Substitutions in a nanobody designed against MsrA

The target is peptide methionine sulfoxide reductase MsrA, an enzyme that repairs oxidized methionine. The site spans helices and loops and combines aromatic side chains with several acidic ones. All structures and outcomes described here come from computation, not from experiment.

Target sequence: MKATFGAGCFWHVEDLLSKTKGVKSTQVGYIGGNLPNPTYEEVCTDRTGHAEAVEVEYDPNEISYEELLDVFWNNHNPTTLNRQGPDVGIQYRSAIFYHDEKQKEVAEKSKTQLDSSGKFNDPIVTEITPAPTFYKAEEYHQKYFKKNGF

Starting nanobody (VHH) sequence: EVQLVESGGGLVQPGGSLRLSCAASGRTFNFKIMAWYRQAPGKGRELVAAIVTYYRAFYADSVKGRFTISRDNAKNTLYLQMNSLRPEDTAVYYCAAIRIPMGDLTVRDPEAYDYWGQGTLVTVSS

Folding the sequences together gives this model.
């Protein structure tokens, strides 16, 4: 099954998700903007509207979408609009791109529960939208941390 | 235009410490990879340390445990804390950054880096 998340720099997010039990493959790319087939340089202008994202293939017998969401929520700051720490821009926004109505329901419920839990001092700003076309990023970006021996 | 400007070099005795700084200007880019390279006389540039995504650091084996790379996100400044300095650390030290990814190149490949500073001289001598 597929799941697609933006949570800041996709090198870090891919490293996290690729090490998660039940995740079978990962790709980094660009999604949610208006420019088809963007380059990294174009996305970095922050004018394309694309987020950096990781798309995973997961085995639902090994990990649930709810468990993937727990990994997502616990490993970035979802309260900073269009930024993730020092990475400022629409390209680094917190986002869930859902692939079906079940993912939508689970994602919205988890956001609402987390917002009401008091875990964060500020409201959760994570975008939850249907997954549009995912544009795979340049091969240089794929598995970047693994390729550099992290 | 993006500029990288190093400072903090100088003459120091063996066993001493220095802290190098690299100020980045031209705020249209968010560098995910910044690094310190060095070049001794008659040698090529070699990687000293790199910082990826602000907190993942790589170090050359020759400096592990003695040097610490860090970044101040608010000041857009890269640092290299150099402790227990040795005569073989004598070199011109360069700040470098990657903006545009290039194929199979890694942080260890100088050709991967789009921006370079002018360098600051570190001399470790009695």
């Amino acid at each position: 099954m597929k799941a697609t998340f933006g949570a800041g720099c996709f090198w870090h997010v891919e490293d996290l998700l690729s090490k998660t039990k039940g995740v079978k493959s990962t790709q980094v790319g660009y999604i949610g903007g208006n420019l088809p087939n963007p380059t990294y340089e174009e996305v970095c202008t922050d004018r394309t509207g694309h987020a950096e994202a990781v798309e995973v293939e997961y085995d639902p017998n090994e990990i649930s979408y709810e468990e993937l969401l727990d990994v997502f929520w616990n490993n970035h700051n979802p309260t900073t609009l269009n930024r993730q720490g020092p990475d400022v821009g629409i390209q680094y926004r917190s986002a869930i791109f859902y692939h079906d109505e079940k993912q939508k329901e689970v994602a919205e419920k988890s956001k609402t529960q987390l917002d009401s839990s008091g875990k964060f001092n500020d409201p959760i700003v994570t975008e939850i939208t249907p997954a549009p076309t995912f544009y795979k990023a340049e091969e240089y970006h794929q598995k970047y941390f693994k390729k550099n021996g992290f | 235009e993006v500029q990288l400007v190093e400072s903090g070099g100088g003459l120091v005795q063996p066993g001493g410490s220095l802290r190098l700084s690299c100020a980045a200007s031209g705020r249209t880019f968010n560098f995910k990879i910044m690094a310190w390279y060095r070049q001794a006389p008659g040698k090529g540039r070699e990687l000293v340390a790199a910082i990826v995504t602000y907190y993942r650091a790589f170090y050359a084996d020759s400096v592990k445990g003695r040097f610490t790379i860090s970044r101040d996100n608010a000041k857009n400044t890269l640092y290299l804390q150099m402790n227990s300095l040795r005569p073989e650390d004598t070199a011109v030290y360069y700040c470098a950054a990657i903006r545009i990814p290039m194929g199979d190149l890694t942080v260890r490949d100088p050709e991967a880096y789009d921006y370079w500073g002018q360098g600051t001289l570190v001399t470790v001598s009695s």

Numbering is sequential along each chain rather than by an antibody scheme. In the starting model, binder Lys32, Ile33 and Val52 gather around target Trp11. Binder Lys32, Arg56 and Arg99 form salt bridges with target Glu52, Asp15 and Glu41, respectively.

V52I in CDR2 with G103L in CDR3 is a probable impairment. Binder Val52 sits among target Trp11, Tyr144, Phe145 and Phe150, while binder Gly103 only grazes target Tyr140. The variant cannot be placed reliably on the target. Either larger side chain could crowd the interface, but their effects are not separated.

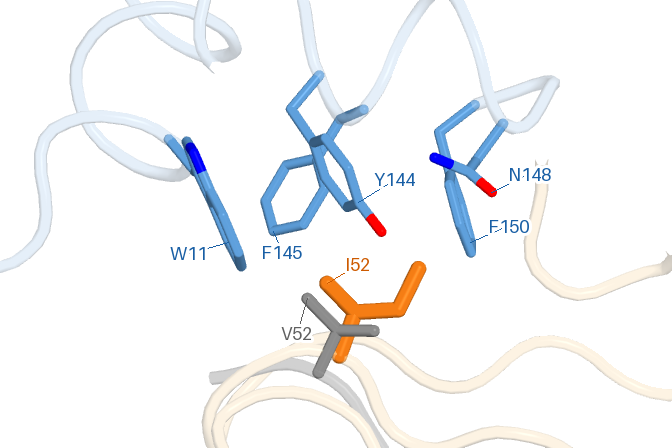
The V52I substitution, with the old side chain in gray, the new one in orange, and target Trp11, Tyr144, Phe145 and Phe150 in blue. Each close-up shows one of several predicted models, with close polar atoms joined by dashes; only those that persist from model to model count as bonds in the text.

Given T53V in CDR2, the binder is predicted to bind about as well as before. Binder Thr53 rests against target Phe145, whereas valine meets target Pro86. Elsewhere, binder Pro101 trades target His141 for Trp11, and binder Arg108 gains a hydrogen bond to the backbone of target Asn148. The threonine hydroxyl seems dispensable here, and the starting design is retained.

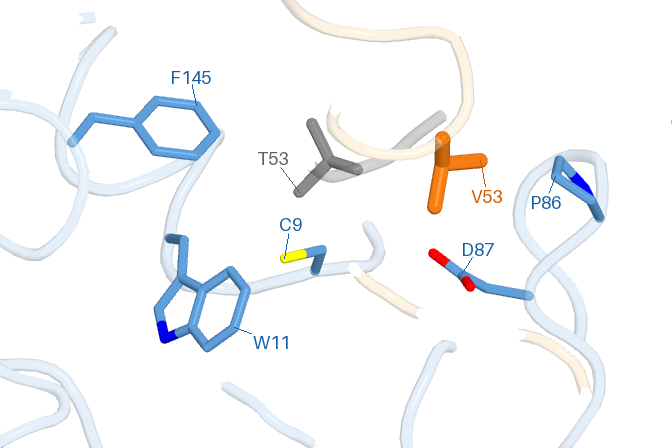
T53V, with target Trp11, Pro86, Asp87 and Phe145.

With G103W, modelled binding drops. A glycine at the edge of target Tyr140 becomes the bulkiest residue, and no dependable binding mode emerges. The loop may lack room for the indole or may need glycine's backbone freedom.

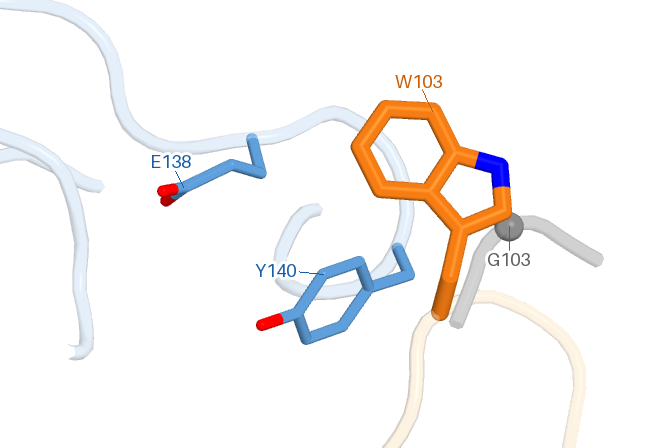
G103W, with target Glu138 and Tyr140.

T53R with M102K in CDR3 probably makes no difference. Binder Arg53 replaces the contact with target Phe145 by a salt bridge to target Asp87, but binder Asn30 loses its hydrogen bond to that aspartate. Binder Lys32 exchanges target Tyr92 for Tyr40, and binder Lys102, like the methionine, only brushes target Tyr140. Gains and losses appear to cancel, and neither substitution is kept.

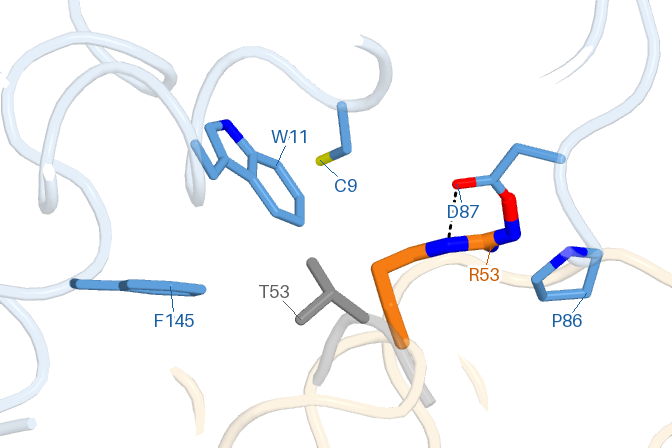
T53R, with target Trp11, Pro86, Asp87 and Phe145.

If the binder receives A57M in CDR2 with I100K and P101L in CDR3, it is expected to bind worse. Binder Ala57 and Ile100 hardly reach target Phe150 and Glu41, respectively, but binder Pro101 lies against target Tyr40, Tyr140 and His141. The variant's placement is uncertain. Loss of the rigid proline ring is a plausible cause, though it is not isolated.

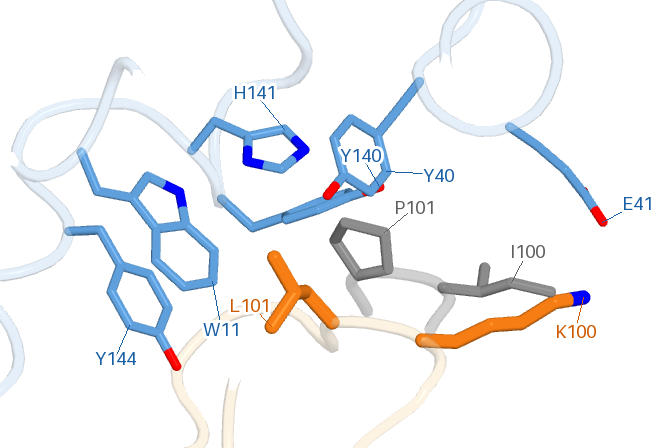
P101L and I100K, with target Tyr40, Glu41, Tyr140 and His141.

With M102Y, predicted binding falls. Binder Met102 has only marginal contact with target Tyr140, and the variant finds no well-defined position. A stiff ring may fit less easily than a flexible chain such as methionine or lysine.

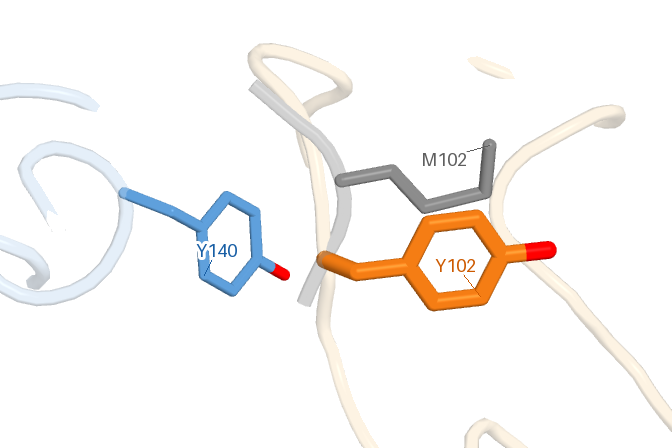
M102Y, with target Tyr140.

R108Y in CDR3 is a probable improvement and gives the best design so far. Binder Arg108 just reaches target Asn148, and the tyrosine makes no persistent contact, so local interactions do not explain the gain. Elsewhere, binder Ile100 meets target Tyr40, binder Pro101 meets target Trp11, and binder Asn30 moves its hydrogen bond from target Asp87 to the backbone of Val88. Binder Lys32 and Ile33 lose contact with target Cys9 and Trp11, respectively. The effect may come from a shift in how the nanobody sits.

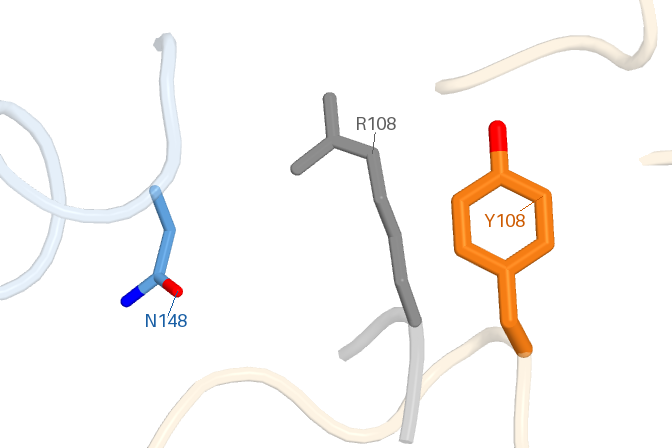
R108Y, with target Asn148.

Given G103D, this new design is predicted to bind far worse. Binder Gly103 skims target Tyr140 and Tyr144, and the aspartate variant has no reliable docking geometry. Added charge or reduced flexibility may unsettle CDR3 in this sequence background.

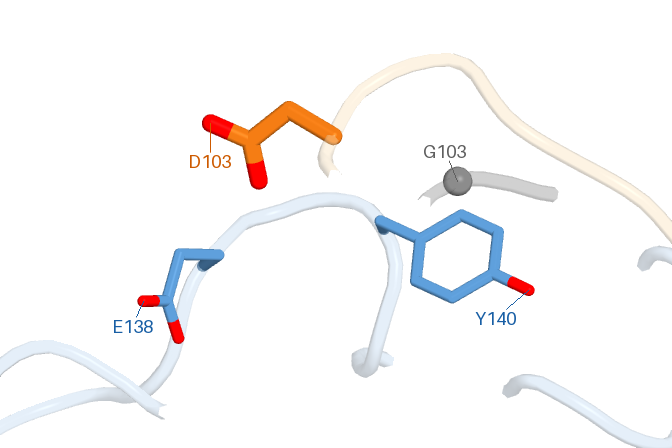
G103D, with target Glu138 and Tyr140.

With Y54D and F58M in CDR2 alongside G103D, modelled binding drops sharply. The substitutions remove the rings that binder Tyr54 and Phe58 lay against target Pro86 and Phe150, respectively, and the new contacts cannot be assigned. Since G103D alone fares similarly, the loss cannot be pinned on either CDR2 substitution.

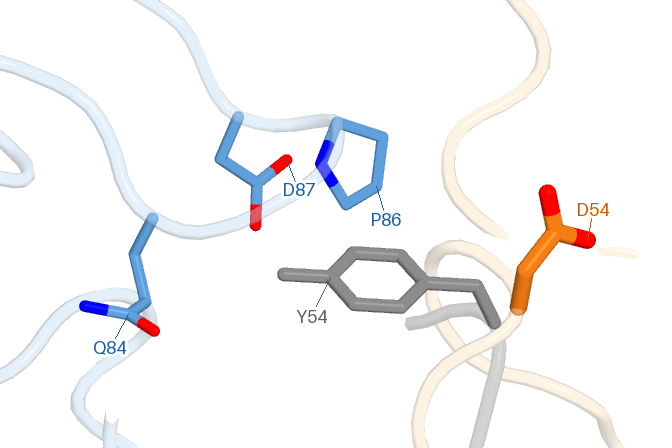
Y54D, with target Gln84, Pro86 and Asp87.

N30H in CDR1 with F58M and G103D is a probable large improvement, and all three pass into the best design so far. Binder His30 leans on target Pro86, replacing the hydrogen bond to target Val88. Binder Met58 keeps target Phe150 and adds Gly149, perhaps because a flexible chain follows that loop more closely than a ring. Binder Asp103 scarcely contacts target Tyr140. Binder Lys32 regains target Cys9 and binder Ile33 settles against target Trp11 and Tyr144, while binder Lys32, Thr53 and Ile100 lose target Tyr92, Trp11 and Tyr40, respectively. No substitution can take sole credit, and the contacts do not explain why Asp103 is now tolerated.

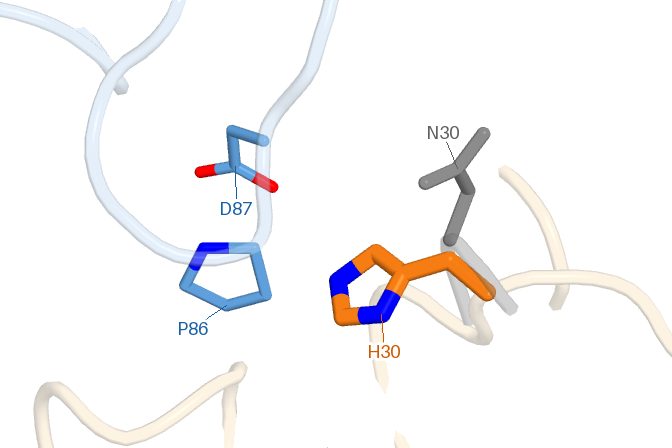
N30H, with the old binder laid onto the new pose beside target Pro86 and Asp87.

If this design is given A57S, V107A and Y108W, it is expected to bind much worse. Binder Ala57 only grazes target Phe150, but binder Val107 in CDR3 fits against target Asn148 and Phe150 and hydrogen-bonds to Asn148 through its backbone. In this background binder Tyr108 also contacts target Asn148 and bonds to its backbone. The variant has no trustworthy placement, possibly because shrinking one side chain and enlarging its neighbour disrupts this patch.

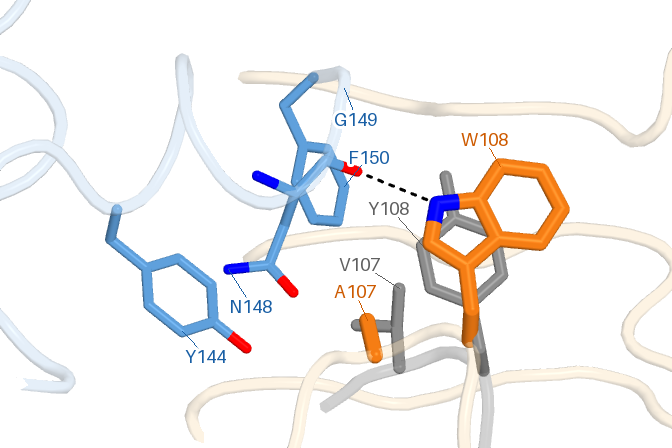
V107A and Y108W, with target Tyr144, Asn148, Gly149 and Phe150.

With K32Y in CDR1 plus T53N and Y54V, predicted binding falls steeply. Binder Lys32 lies along target Cys9 and Trp11 and by now pairs with target Asp87. Binder Thr53 contacts target Pro86 and Asp87, while binder Tyr54 hardly reaches target Gln84. The new arrangement is uncertain, but tyrosine cannot replace lysine's salt bridge, which may account for part of the loss.

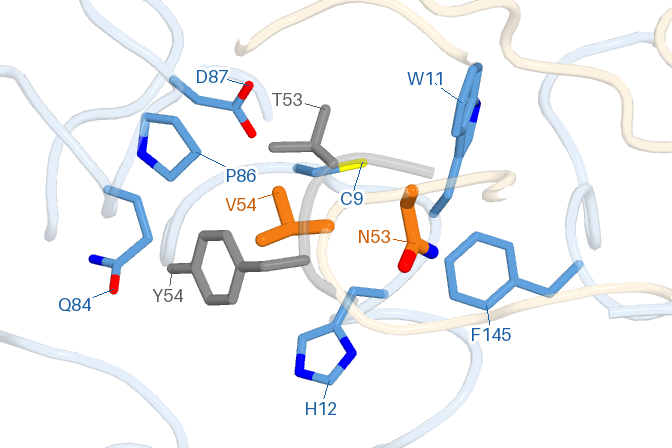
Y54V and T53N, with the variant laid onto the earlier design's pose beside target Trp11, Gln84, Pro86 and Asp87.

M58H with I100M and P101M is a probable severe impairment. Binder Met58 covers target Gly149 and Phe150, and binder Ile100 touches target Cys44. Binder Pro101 rests on target Trp11 and Tyr40, with a backbone hydrogen bond to target Tyr140. No clear binding mode remains. A more polar residue at 58 and a looser CDR3 could both contribute.

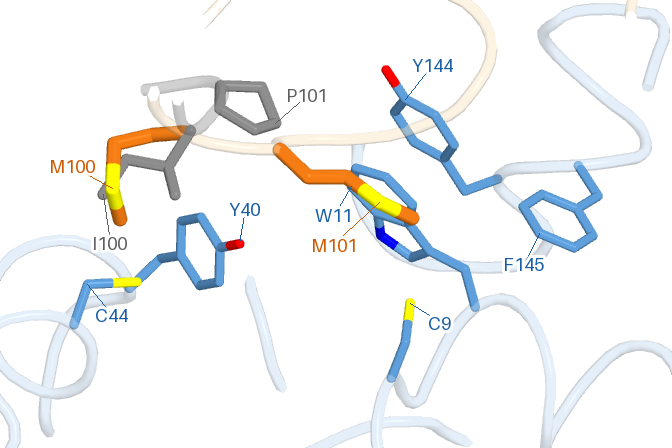
P101M and I100M, with the variant laid onto the earlier design's pose beside target Trp11, Tyr40 and Cys44.

Given D104R in CDR3, the binder is predicted to bind far worse. Both side chains merely brush target Tyr140. Elsewhere, binder Lys32 loses target Cys9 and the salt bridge to Asp87, and binder Met58 loses target Gly149, although binder Ile100 gains target Tyr40. The charge reversal seems to act indirectly, perhaps by reshaping the loop.

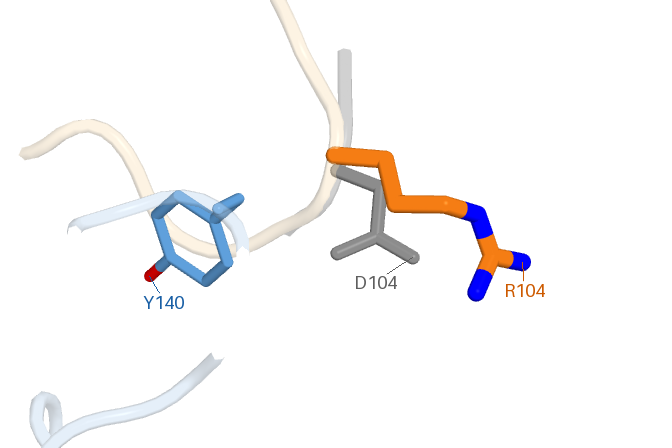
D104R, with target Tyr140.

With Y54D and Y108R, modelled binding rises, and both substitutions are kept. Binder position 54 stays peripheral, moving from faint contact with target Gln84 to faint contact with target His12 and Phe145. The restored binder Arg108 keeps the hydrogen bond to the backbone of target Asn148 without the tyrosine's packing. Binder Thr53 and Thr106 lose contact with target Pro86 and Asn148, respectively. These changes do not explain the gain, and the earlier advantage of tyrosine at 108 cautions against crediting the arginine.

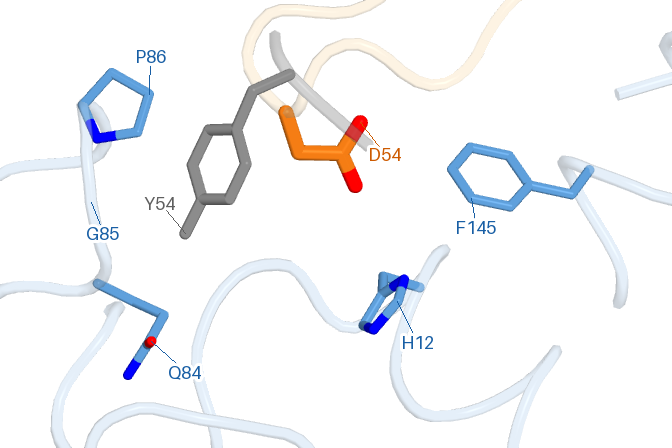
Y54D, with target His12, Gln84, Pro86 and Phe145.

This variant is the best overall, with a confidently modelled interface and predicted binding far better than that of the start. It differs from the start by N30H, Y54D, F58M and G103D.

Final sequence: EVQLVESGGGLVQPGGSLRLSCAASGRTFHFKIMAWYRQAPGKGRELVAAIVTDYRAMYADSVKGRFTISRDNAKNTLYLQMNSLRPEDTAVYYCAAIRIPMDDLTVRDPEAYDYWGQGTLVTVSS

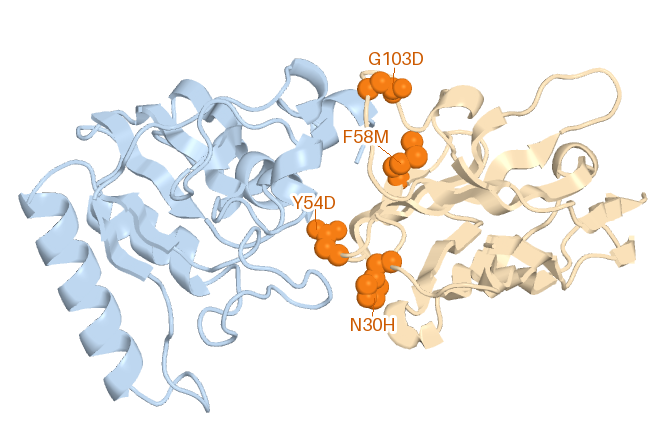
The whole final complex, with the target in pale blue, the binder in pale orange and the side chains that differ from the start as orange spheres.

The predictions favor a binder that covers the target's aromatic residues with nonpolar side chains of modest size. Binder Ile33, Val52 and Pro101 surround target Trp11, while binder Ala50, Val52, Met58 and Val107 surround target Phe150, and binder Ile100 meets target Tyr40 and Cys44. Long, positively charged side chains suit binder positions 32 and 56, where they lie against aromatic rings and pair with target Asp87 and Asp15. Hydrogen bonds complete the interface, linking binder Thr53 to target Asp87, the backbone of binder Pro101 to target Tyr140, and binder Val107 and Arg108 to target Asn148. Binder positions 53, 54 and 108 accept more than one kind of side chain.

The predictions disfavor large aromatic residues at binder positions 102 and 103, arginine at 104, and combinations that replace Lys32, Val52, Pro101 or Val107. Light contact does not make a CDR3 position free to change, and context matters: aspartate at 103 is favored only in designs that also carry His30 and Met58.